# Fitting a minibinder to dihydroorotate dehydrogenase

A tyrosine on a surface loop marks this site on dihydroorotate dehydrogenase from Rhodobacterales, with a strand and a short, acidic helical stretch nearby. The binder is an 80-residue miniprotein. All structures and outcomes here come from computation, so they are plausible predictions that no experiment has checked.

Target sequence: MSKVFKVCEKDEWEKVKHNDFFEGSKIDKNDGFIHFSTSEQLKGTLEKYFKSKGQLYLLEVNTDTLNFVWEVSRNKQKFPHLYEPLPLSAVKKVYKIFVDTEGKHIIPEQVFHD

Starting binder: QLGISADLDPEDFSPEELAEILTERLKRIPNFGGNVSGQEAILAELKKLSPKAAKKVEALFKKVKKQLAEAAQAEEDAAQ

Predicted complex (target, then binder):
Amino acid sequence: MSKVFKVCEKDEWEKVKHNDFFEGSKIDKNDGFIHFSTSEQLKGTLEKYFKSKGQLYLLEVNTDTLNFVWEVSRNKQKFPHLYEPLPLSAVKKVYKIFVDTEGKHIIPEQVFHD
Amino acid sequence: QLGISADLDPEDFSPEELAEILTERLKRIPNFGGNVSGQEAILAELKKLSPKAAKKVEALFKKVKKQLAEAAQAEEDAAQ
Repeated sequence: MSKVFKVCEKDEWEKVKHNDFFEGSKIDKNDGFIHFSTSEQLKGTLEKYFKSKGQLYLLEVNTDTLNFVWEVSRNKQKFPHLYEPLPLSAVKKVYKIFVDTEGKHIIPEQVFHD
Repeated sequence: QLGISADLDPEDFSPEELAEILTERLKRIPNFGGNVSGQEAILAELKKLSPKAAKKVEALFKKVKKQLAEAAQAEEDAAQ
């Protein structure tokens, strides 16, 4: 069972965490789909789009539960995109991400396990 | 405004690749192109990403349109 992750800023997540659906971030709404990353893609996503953001959340979703479309994006890699709202019932786990003293995000080791 | 190219770096792709990527993404959006053609929507988004790439893709669209018109004329002429 493969899993993918949505990166959310704290303020954004706290506004929507009790809703039935997550409609996407501002960038997701502008793009027309919700951006996700695999565990292997998270470091790149954080460095490129979330540099210096203090507190972030990861929403873990199983790819089998939704119609993810894998599309070529940065560095010619395929990334999982969701062209519909994310039902929060599909979120299996929520992780908090903090930054270290150098400003680098600390990805929880559990993200890389089963 | 719809920003379907925010995750694309235009330096990673040829104009042809960008046009293909954007075309496929626009097909999945419920109001694809809205009241504008799909090519106009692609060019509008591509101009935000790279004006240089947008000019090349626009030229490609015009070239293909000309080729299709020439083929249609040749087929019509052969039917005479």

Mutations are always in the binder. Each variant is built on and compared with the baseline, the best design up to that point.

## 1. F13M + R25E

What happens when F13M and R25E are combined? Loop residue F13 rests on the target's V72 and K76, while R25, in helix 1, lies against target F33 and hydrogen-bonds to the V72 backbone.

The pair is predicted to be deleterious, and the model cannot place the binder reliably. Glutamate cannot replace arginine as a hydrogen-bond donor, which may matter, though losing the aromatic ring could also contribute.

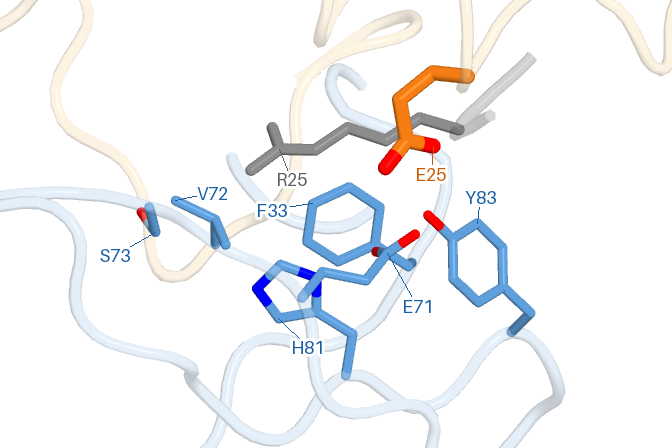
R25E, with the variant laid onto the earlier pose, near target F33, V72 and S73; the old side chain is gray, the new one orange and target residues blue. Each close-up shows one of several predicted models, with close polar atoms joined by dashes; some don't hold up in repeat predictions, and the text doesn't count them.

## 2. D7V + R25E

How does R25E fare alongside D7V? Binder D7, in the N-terminal loop, contacts the target's H35 and hydrogen-bonds to S73, but sits near the like-charged D31.

This variant is a poorer predicted binder, with no dependable pose. Valine removes the charge conflict but also the side chain's hydrogen bonding, and R25E remains a possible cause.

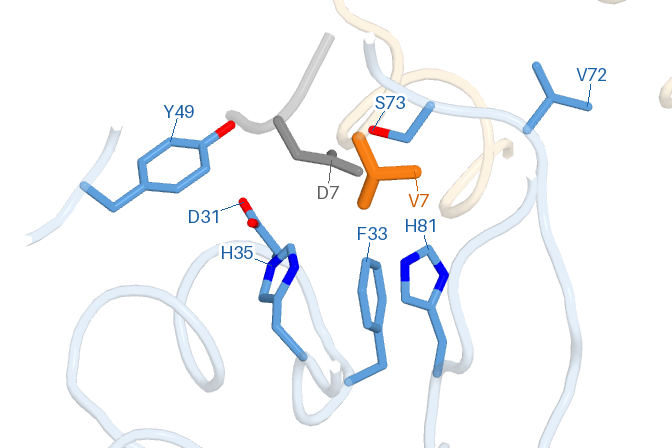
D7V among target D31, H35 and S73.

## 3. A6L + D7S

Does the loop accept A6L + D7S? Binder A6 only grazes the target's I27, D31 and Y49, next to where D7 meets H35 and S73.

The change is predicted to be deleterious, leaving the binding mode uncertain. Leucine may crowd the site, or serine may be too short to stand in for aspartate.

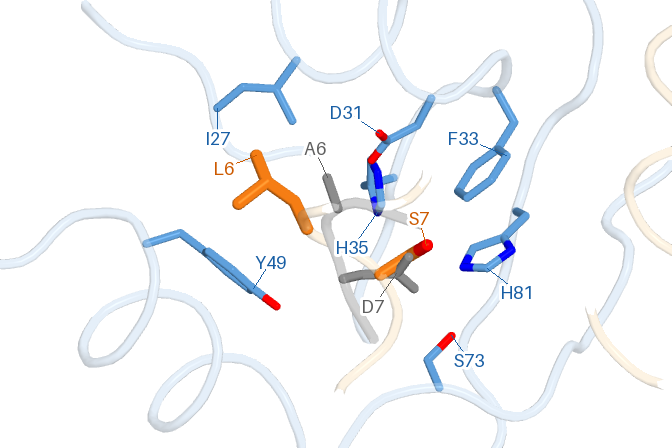
A6L and D7S near target I27, D31, H35 and Y49.

## 4. S5P + A6S + K55A

What do S5P, A6S and K55A do together? Binder S5 brushes target D31, A6 lightly touches I27, D31 and Y49, and K55 in helix 3 has no lasting target contact.

The result is a better predicted binder and becomes the baseline. P5 now packs against D31, while S6 stays lightly on I27 and Y49. Binder D9 gains a salt bridge to target K48, and F13 reaches target S73. Proline may stiffen the loop in a useful shape, although the mutations cannot be credited separately.

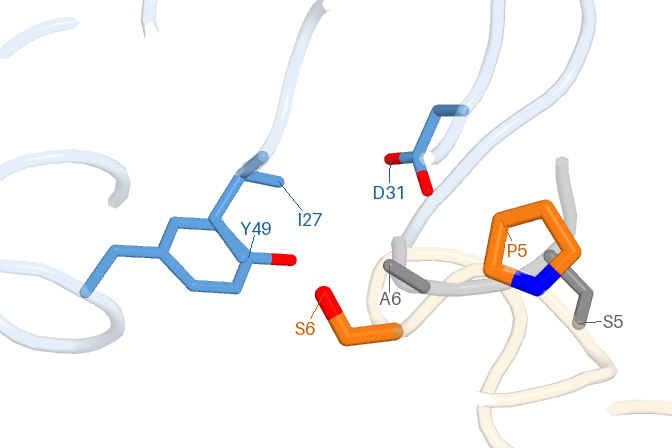
S5P and A6S beside target I27, D31 and Y49.

## 5. Q1R + S6H

What is the effect of Q1R + S6H? The binder's terminal Q1 skims target N30, and S6 skims I27 and Y49.

The effect is predicted to be strongly deleterious, and no reliable pose emerges. As with leucine earlier, a larger side chain at position 6 may not fit, though neither is tested alone.

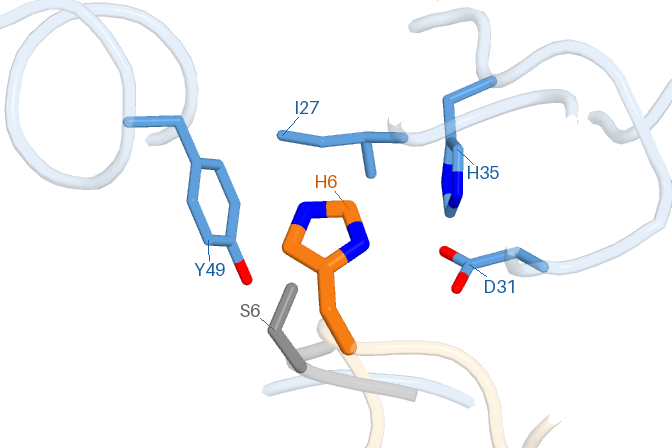
S6H near target I27, D31, H35 and Y49.

## 6. D7E + F13V + E17T

How does the interface respond to D7E + F13V + E17T? Binder D7 engages the target's H35, S73 and the R74 backbone. F13 covers target V72, S73 and K76, and E17 in helix 1 forms a salt bridge with K76.

This is a much poorer predicted binder, which the model cannot position with confidence. Valine offers less surface and threonine has no charge, so the hold around K76 probably weakens.

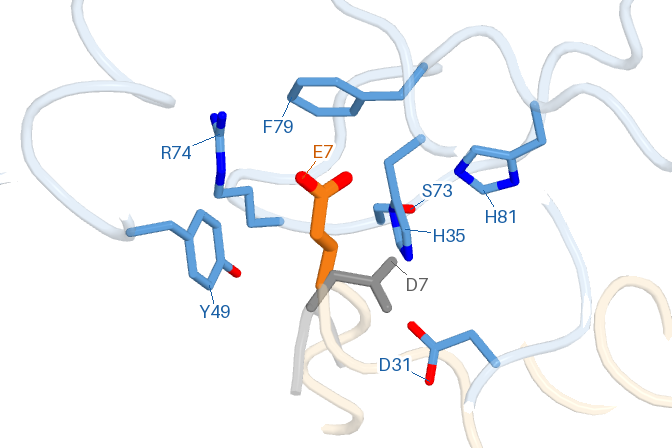
D7E among target H35, Y49, S73 and R74.

## 7. L8F + R25Y + I29Y

What comes of the aromatic substitutions L8F + R25Y + I29Y? Binder L8 grazes the target's V72 and S73, R25 contacts F33 and the V72 backbone, and I29 in helix 1 sits on G32 and Y83.

They are predicted to be highly deleterious, with no trustworthy pose. Rigid rings may be hard to accommodate where more adaptable chains lie against the target.

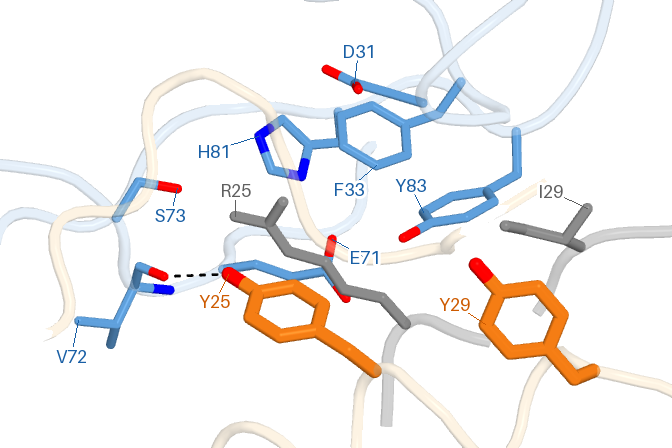
R25Y and I29Y near target F33, V72 and Y83.

## 8. P5D + R25H + R28A

Where does P5D + R25H + R28A lead? Binder P5 rests on target D31, and R25 on F33 and V72. R28, in helix 1, lies across the target's V69 and Y83 and pairs with E71.

The variant is a poorer predicted binder, and its pose shifts. H25 hydrogen-bonds to E71, while A28 loses steady contact. D5 takes up F33 and S73, near the like-charged D31, as binder D7 leaves H35 and S73 for target K48 and Y49. These new contacts apparently do not repay the loss of the arginines and the original loop placement.

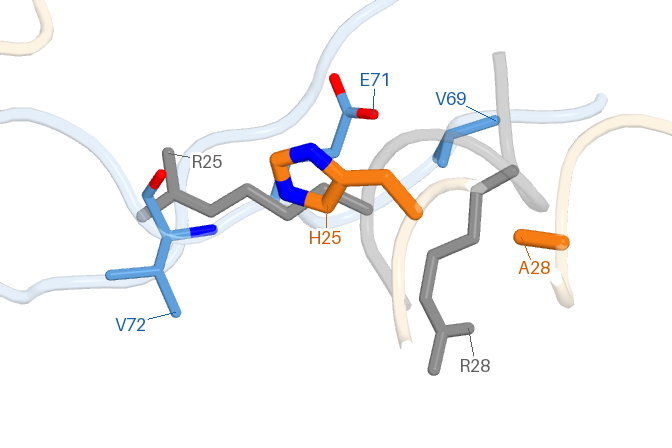
R25H and R28A near target V69, E71 and V72, with the old binder laid onto the new pose.

## 9. L8F + D12V

What about L8F + D12V? Both loop residues touch the target only lightly, L8 at V72 and S73, and D12 at N75 and K76.

The combination is predicted to be strongly deleterious and gives no settled pose. Such light contacts hardly explain this, though crowding by phenylalanine would also fit the earlier L8F variant.

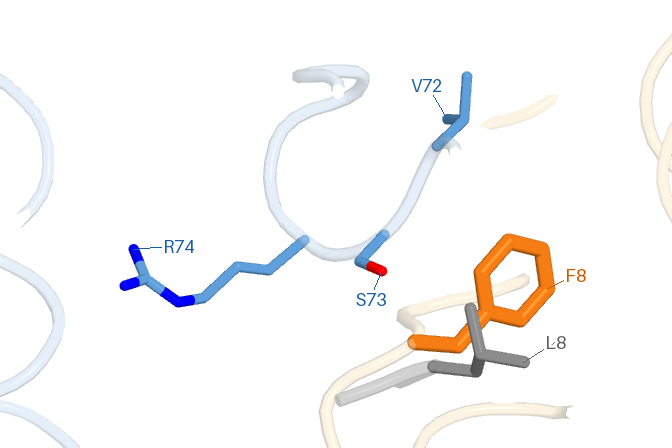
L8F beside target V72, S73 and R74.

## 10. E24N + L60F

Do E24N and L60F make a difference? Neither E24 in helix 1 nor L60 in helix 3 keeps contact with the target.

The pair is predicted to be beneficial and is carried forward. N24 just brushes target E71, and F60 makes no steady contact. Removing a negative charge near E71 may help, as might altered packing within the binder, but the contacts leave the reason open.

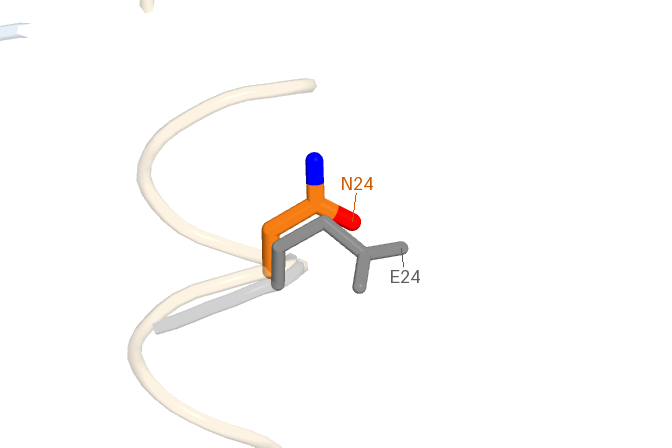
E24N, with no target residue close enough to be drawn.

## 11. P5T + F13W + I29V

How does P5T + F13W + I29V compare? Binder P5 packs against the target's D31, F13 against V72, S73 and K76, and I29 against G32 and Y83.

It is a far poorer predicted binder. W13 and V29 keep the same partners, but T5 loosens from D31. Binder D9 loses its salt bridge to target K48, while D7 gains a backbone hydrogen bond to target S73. Losing proline's rigidity may contribute, but these modest changes do not explain so large a drop.

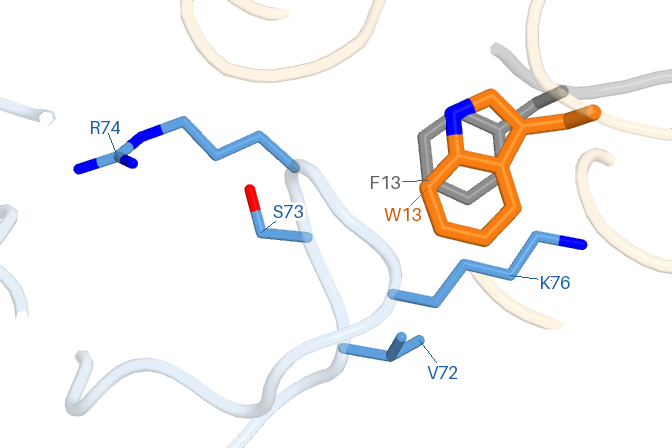
F13W against target V72, S73, R74 and K76.

## 12. G3S + A74G

What follows from G3S + A74G? Neither G3 in the N-terminal loop nor A74 in helix 3 has a persistent target contact.

The pair is predicted to be deleterious. S3 gains a backbone hydrogen bond to target N30, and G74 stays out of contact. The interface offers no explanation, although glycine generally destabilizes helices.

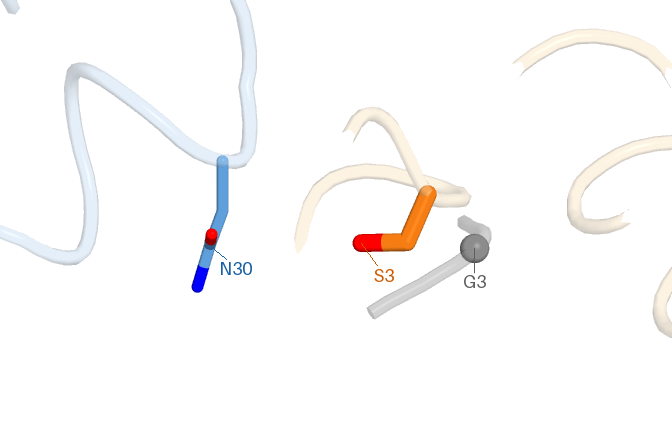
G3S next to target N30.

## 13. D9Q + I29T

What does D9Q + I29T do? Binder D9, in the loop, pairs with the target's K48, and I29 sits on G32 and Y83.

The variant is a much poorer predicted binder. Q9 gives up the salt bridge and lies on target R74, while T29 leaves G32 and only grazes Y83. Binder P5 moves from target D31 to F33, and F13 loses S73. Threonine may be too short and polar to cover G32, though D9Q could share the cost.

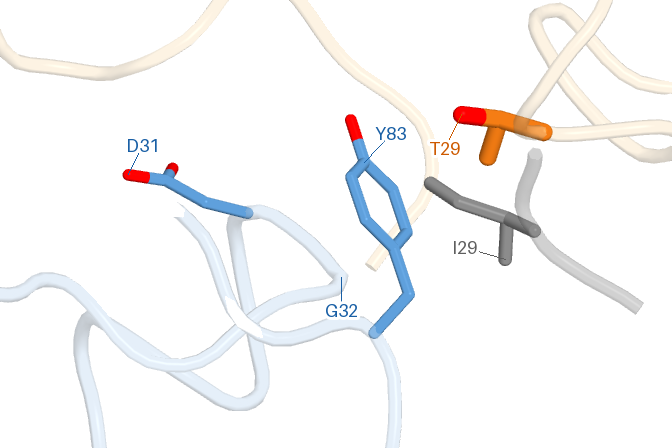
I29T near target D31, G32 and Y83.

## 14. S6V + E17I + R28T

How does the design take S6V + E17I + R28T? Binder S6 lightly contacts the target's I27, D31 and Y49. E17 pairs with K76, and R28 pairs with E71 while covering V69 and Y83.

The set is predicted to be severely deleterious, and the binder's placement becomes unreliable. Removing the charged partners of K76 and E71 is a likely cause.

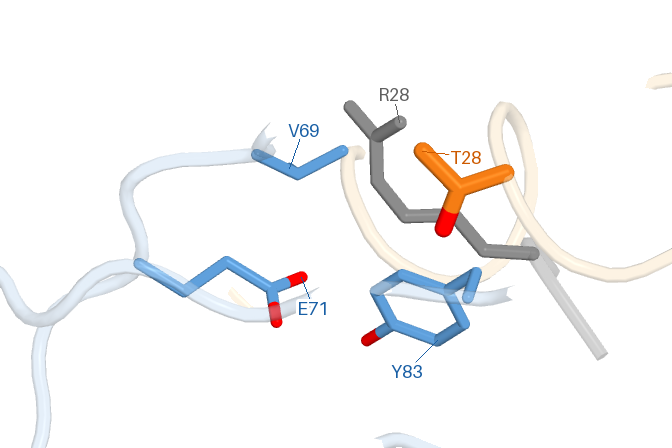
R28T near target V69, E71 and Y83.

## 15. L2P + I29M

What changes with L2P + I29M? Binder L2 brushes the target's N30, and I29 packs against G32 and Y83.

This is a better predicted binder and becomes the baseline. P2 has no steady contact, and M29 keeps G32 but releases Y83. Binder F32 gains packing on target D28 and G32, and L8 settles onto target S73. The D9 salt bridge to target K48 and the F13 contact with S73 disappear, so neither seems essential. Unbranched methionine may let F32 seat more fully, though L2P could also contribute.

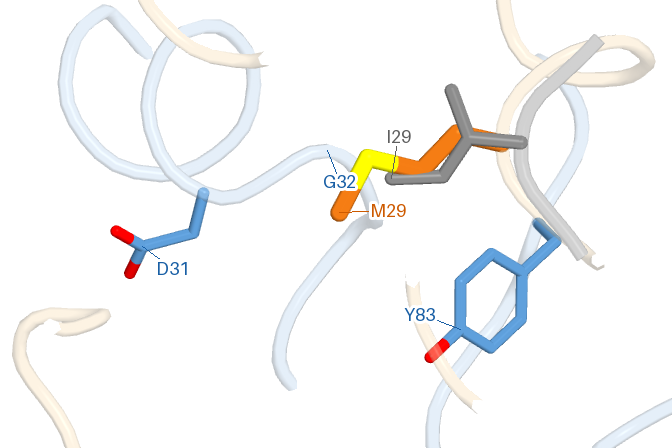
I29M near target D31, G32 and Y83.

## 16. R28H + F32W

What results from R28H + F32W in helix 1? Binder R28 contacts the target's V69, Y83 and E71. Binder F32 nestles among target D28, K29, G32, F33, I34, Y83 and E84, with a backbone hydrogen bond to Y83.

The pair is predicted to be deleterious. W32 keeps those contacts and extends to target G24 and P85, while binder S37 and G38 gain hydrogen bonds to target N30 and K29, respectively. H28 retains its packing but loses the E71 salt bridge, which may outweigh the added surface.

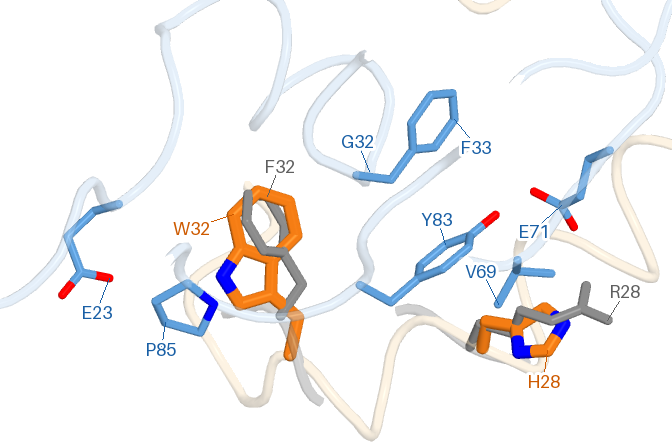
R28H and F32W among target G32, F33, V69, E71, Y83 and P85.

## 17. P5L + D7E + R28H

How does R28H fare with P5L + D7E? Binder P5 rests on target D31, D7 engages H35, S73 and R74, and R28 contacts V69, Y83 and E71.

The variant is a far poorer predicted binder. E7 reaches further, hydrogen-bonding to target H35 and H81 and packing against Y49 and F79, but no longer hydrogen-bonds to S73. L5 loses contact, H28 again lacks the salt bridge, and binder F32 loses target D28 and its backbone bond to Y83. The scattered losses probably outweigh the local gain.

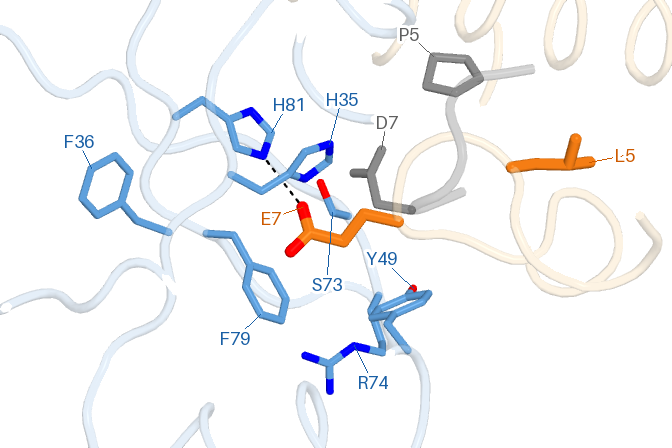
P5L and D7E, with target H35, Y49, S73, F79 and H81.

## 18. P5D + F13L

What is the outcome of P5D + F13L? Binder P5 lies on target D31, and F13 spans V72 and K76.

It is predicted to be strongly deleterious, and the pose shifts. L13 keeps only K76. D5 sits near the like-charged D31 and takes up F33 and S73, while binder D7 leaves H35 and S73 for target K48 and Y49, and G3 bonds to the target's N30 backbone. Both P5D variants rearrange this way, suggesting that D5 displaces D7.

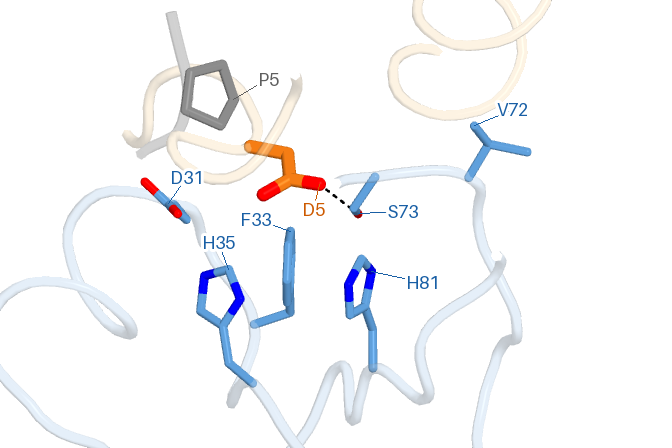
P5D among target D31, F33, H35 and S73.

## What this target favors

The best design is variant 15, carrying L2P + S5P + A6S + E24N + I29M + K55A + L60F. It is a far better predicted binder than the start, with a confidently modelled interface.

Final binder: QPGIPSDLDPEDFSPEELAEILTNRLKRMPNFGGNVSGQEAILAELKKLSPKAAAKVEAFFKKVKKQLAEAAQAEEDAAQ

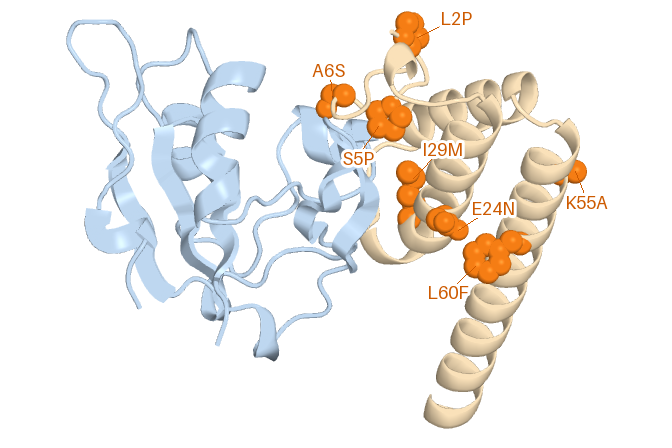
The final complex, with the target pale blue, the binder pale orange and side chains that differ from the start as orange spheres.

Because mutations come in groups, the preferences at individual positions are inferences. In binder helix 1, the predictions favor phenylalanine at 32 against the target surface around G32 and Y83, with flexible, nonpolar methionine at 29 beside it. They favor arginine at 25 for target F33 and the V72 backbone, and arginine at 28 to cover V69 and Y83 while pairing with E71. Target K76 is best served by glutamate at 17 and phenylalanine at 13, which also covers V72.

In the binder's N-terminal loop, they favor proline at 5 against target D31 and a small residue at 6, where serine hydrogen-bonds to D31 in the final model. Aspartate at 7 holds target H35, S73 and the R74 backbone despite the nearby negative charge, and leucine at 8 rests on S73.

The predictions disfavor variants with aspartate at 5, larger side chains at 6, phenylalanine at 8, or no charged partner for target E71 or K76. Extra contacts tend not to pay when these established ones are given up.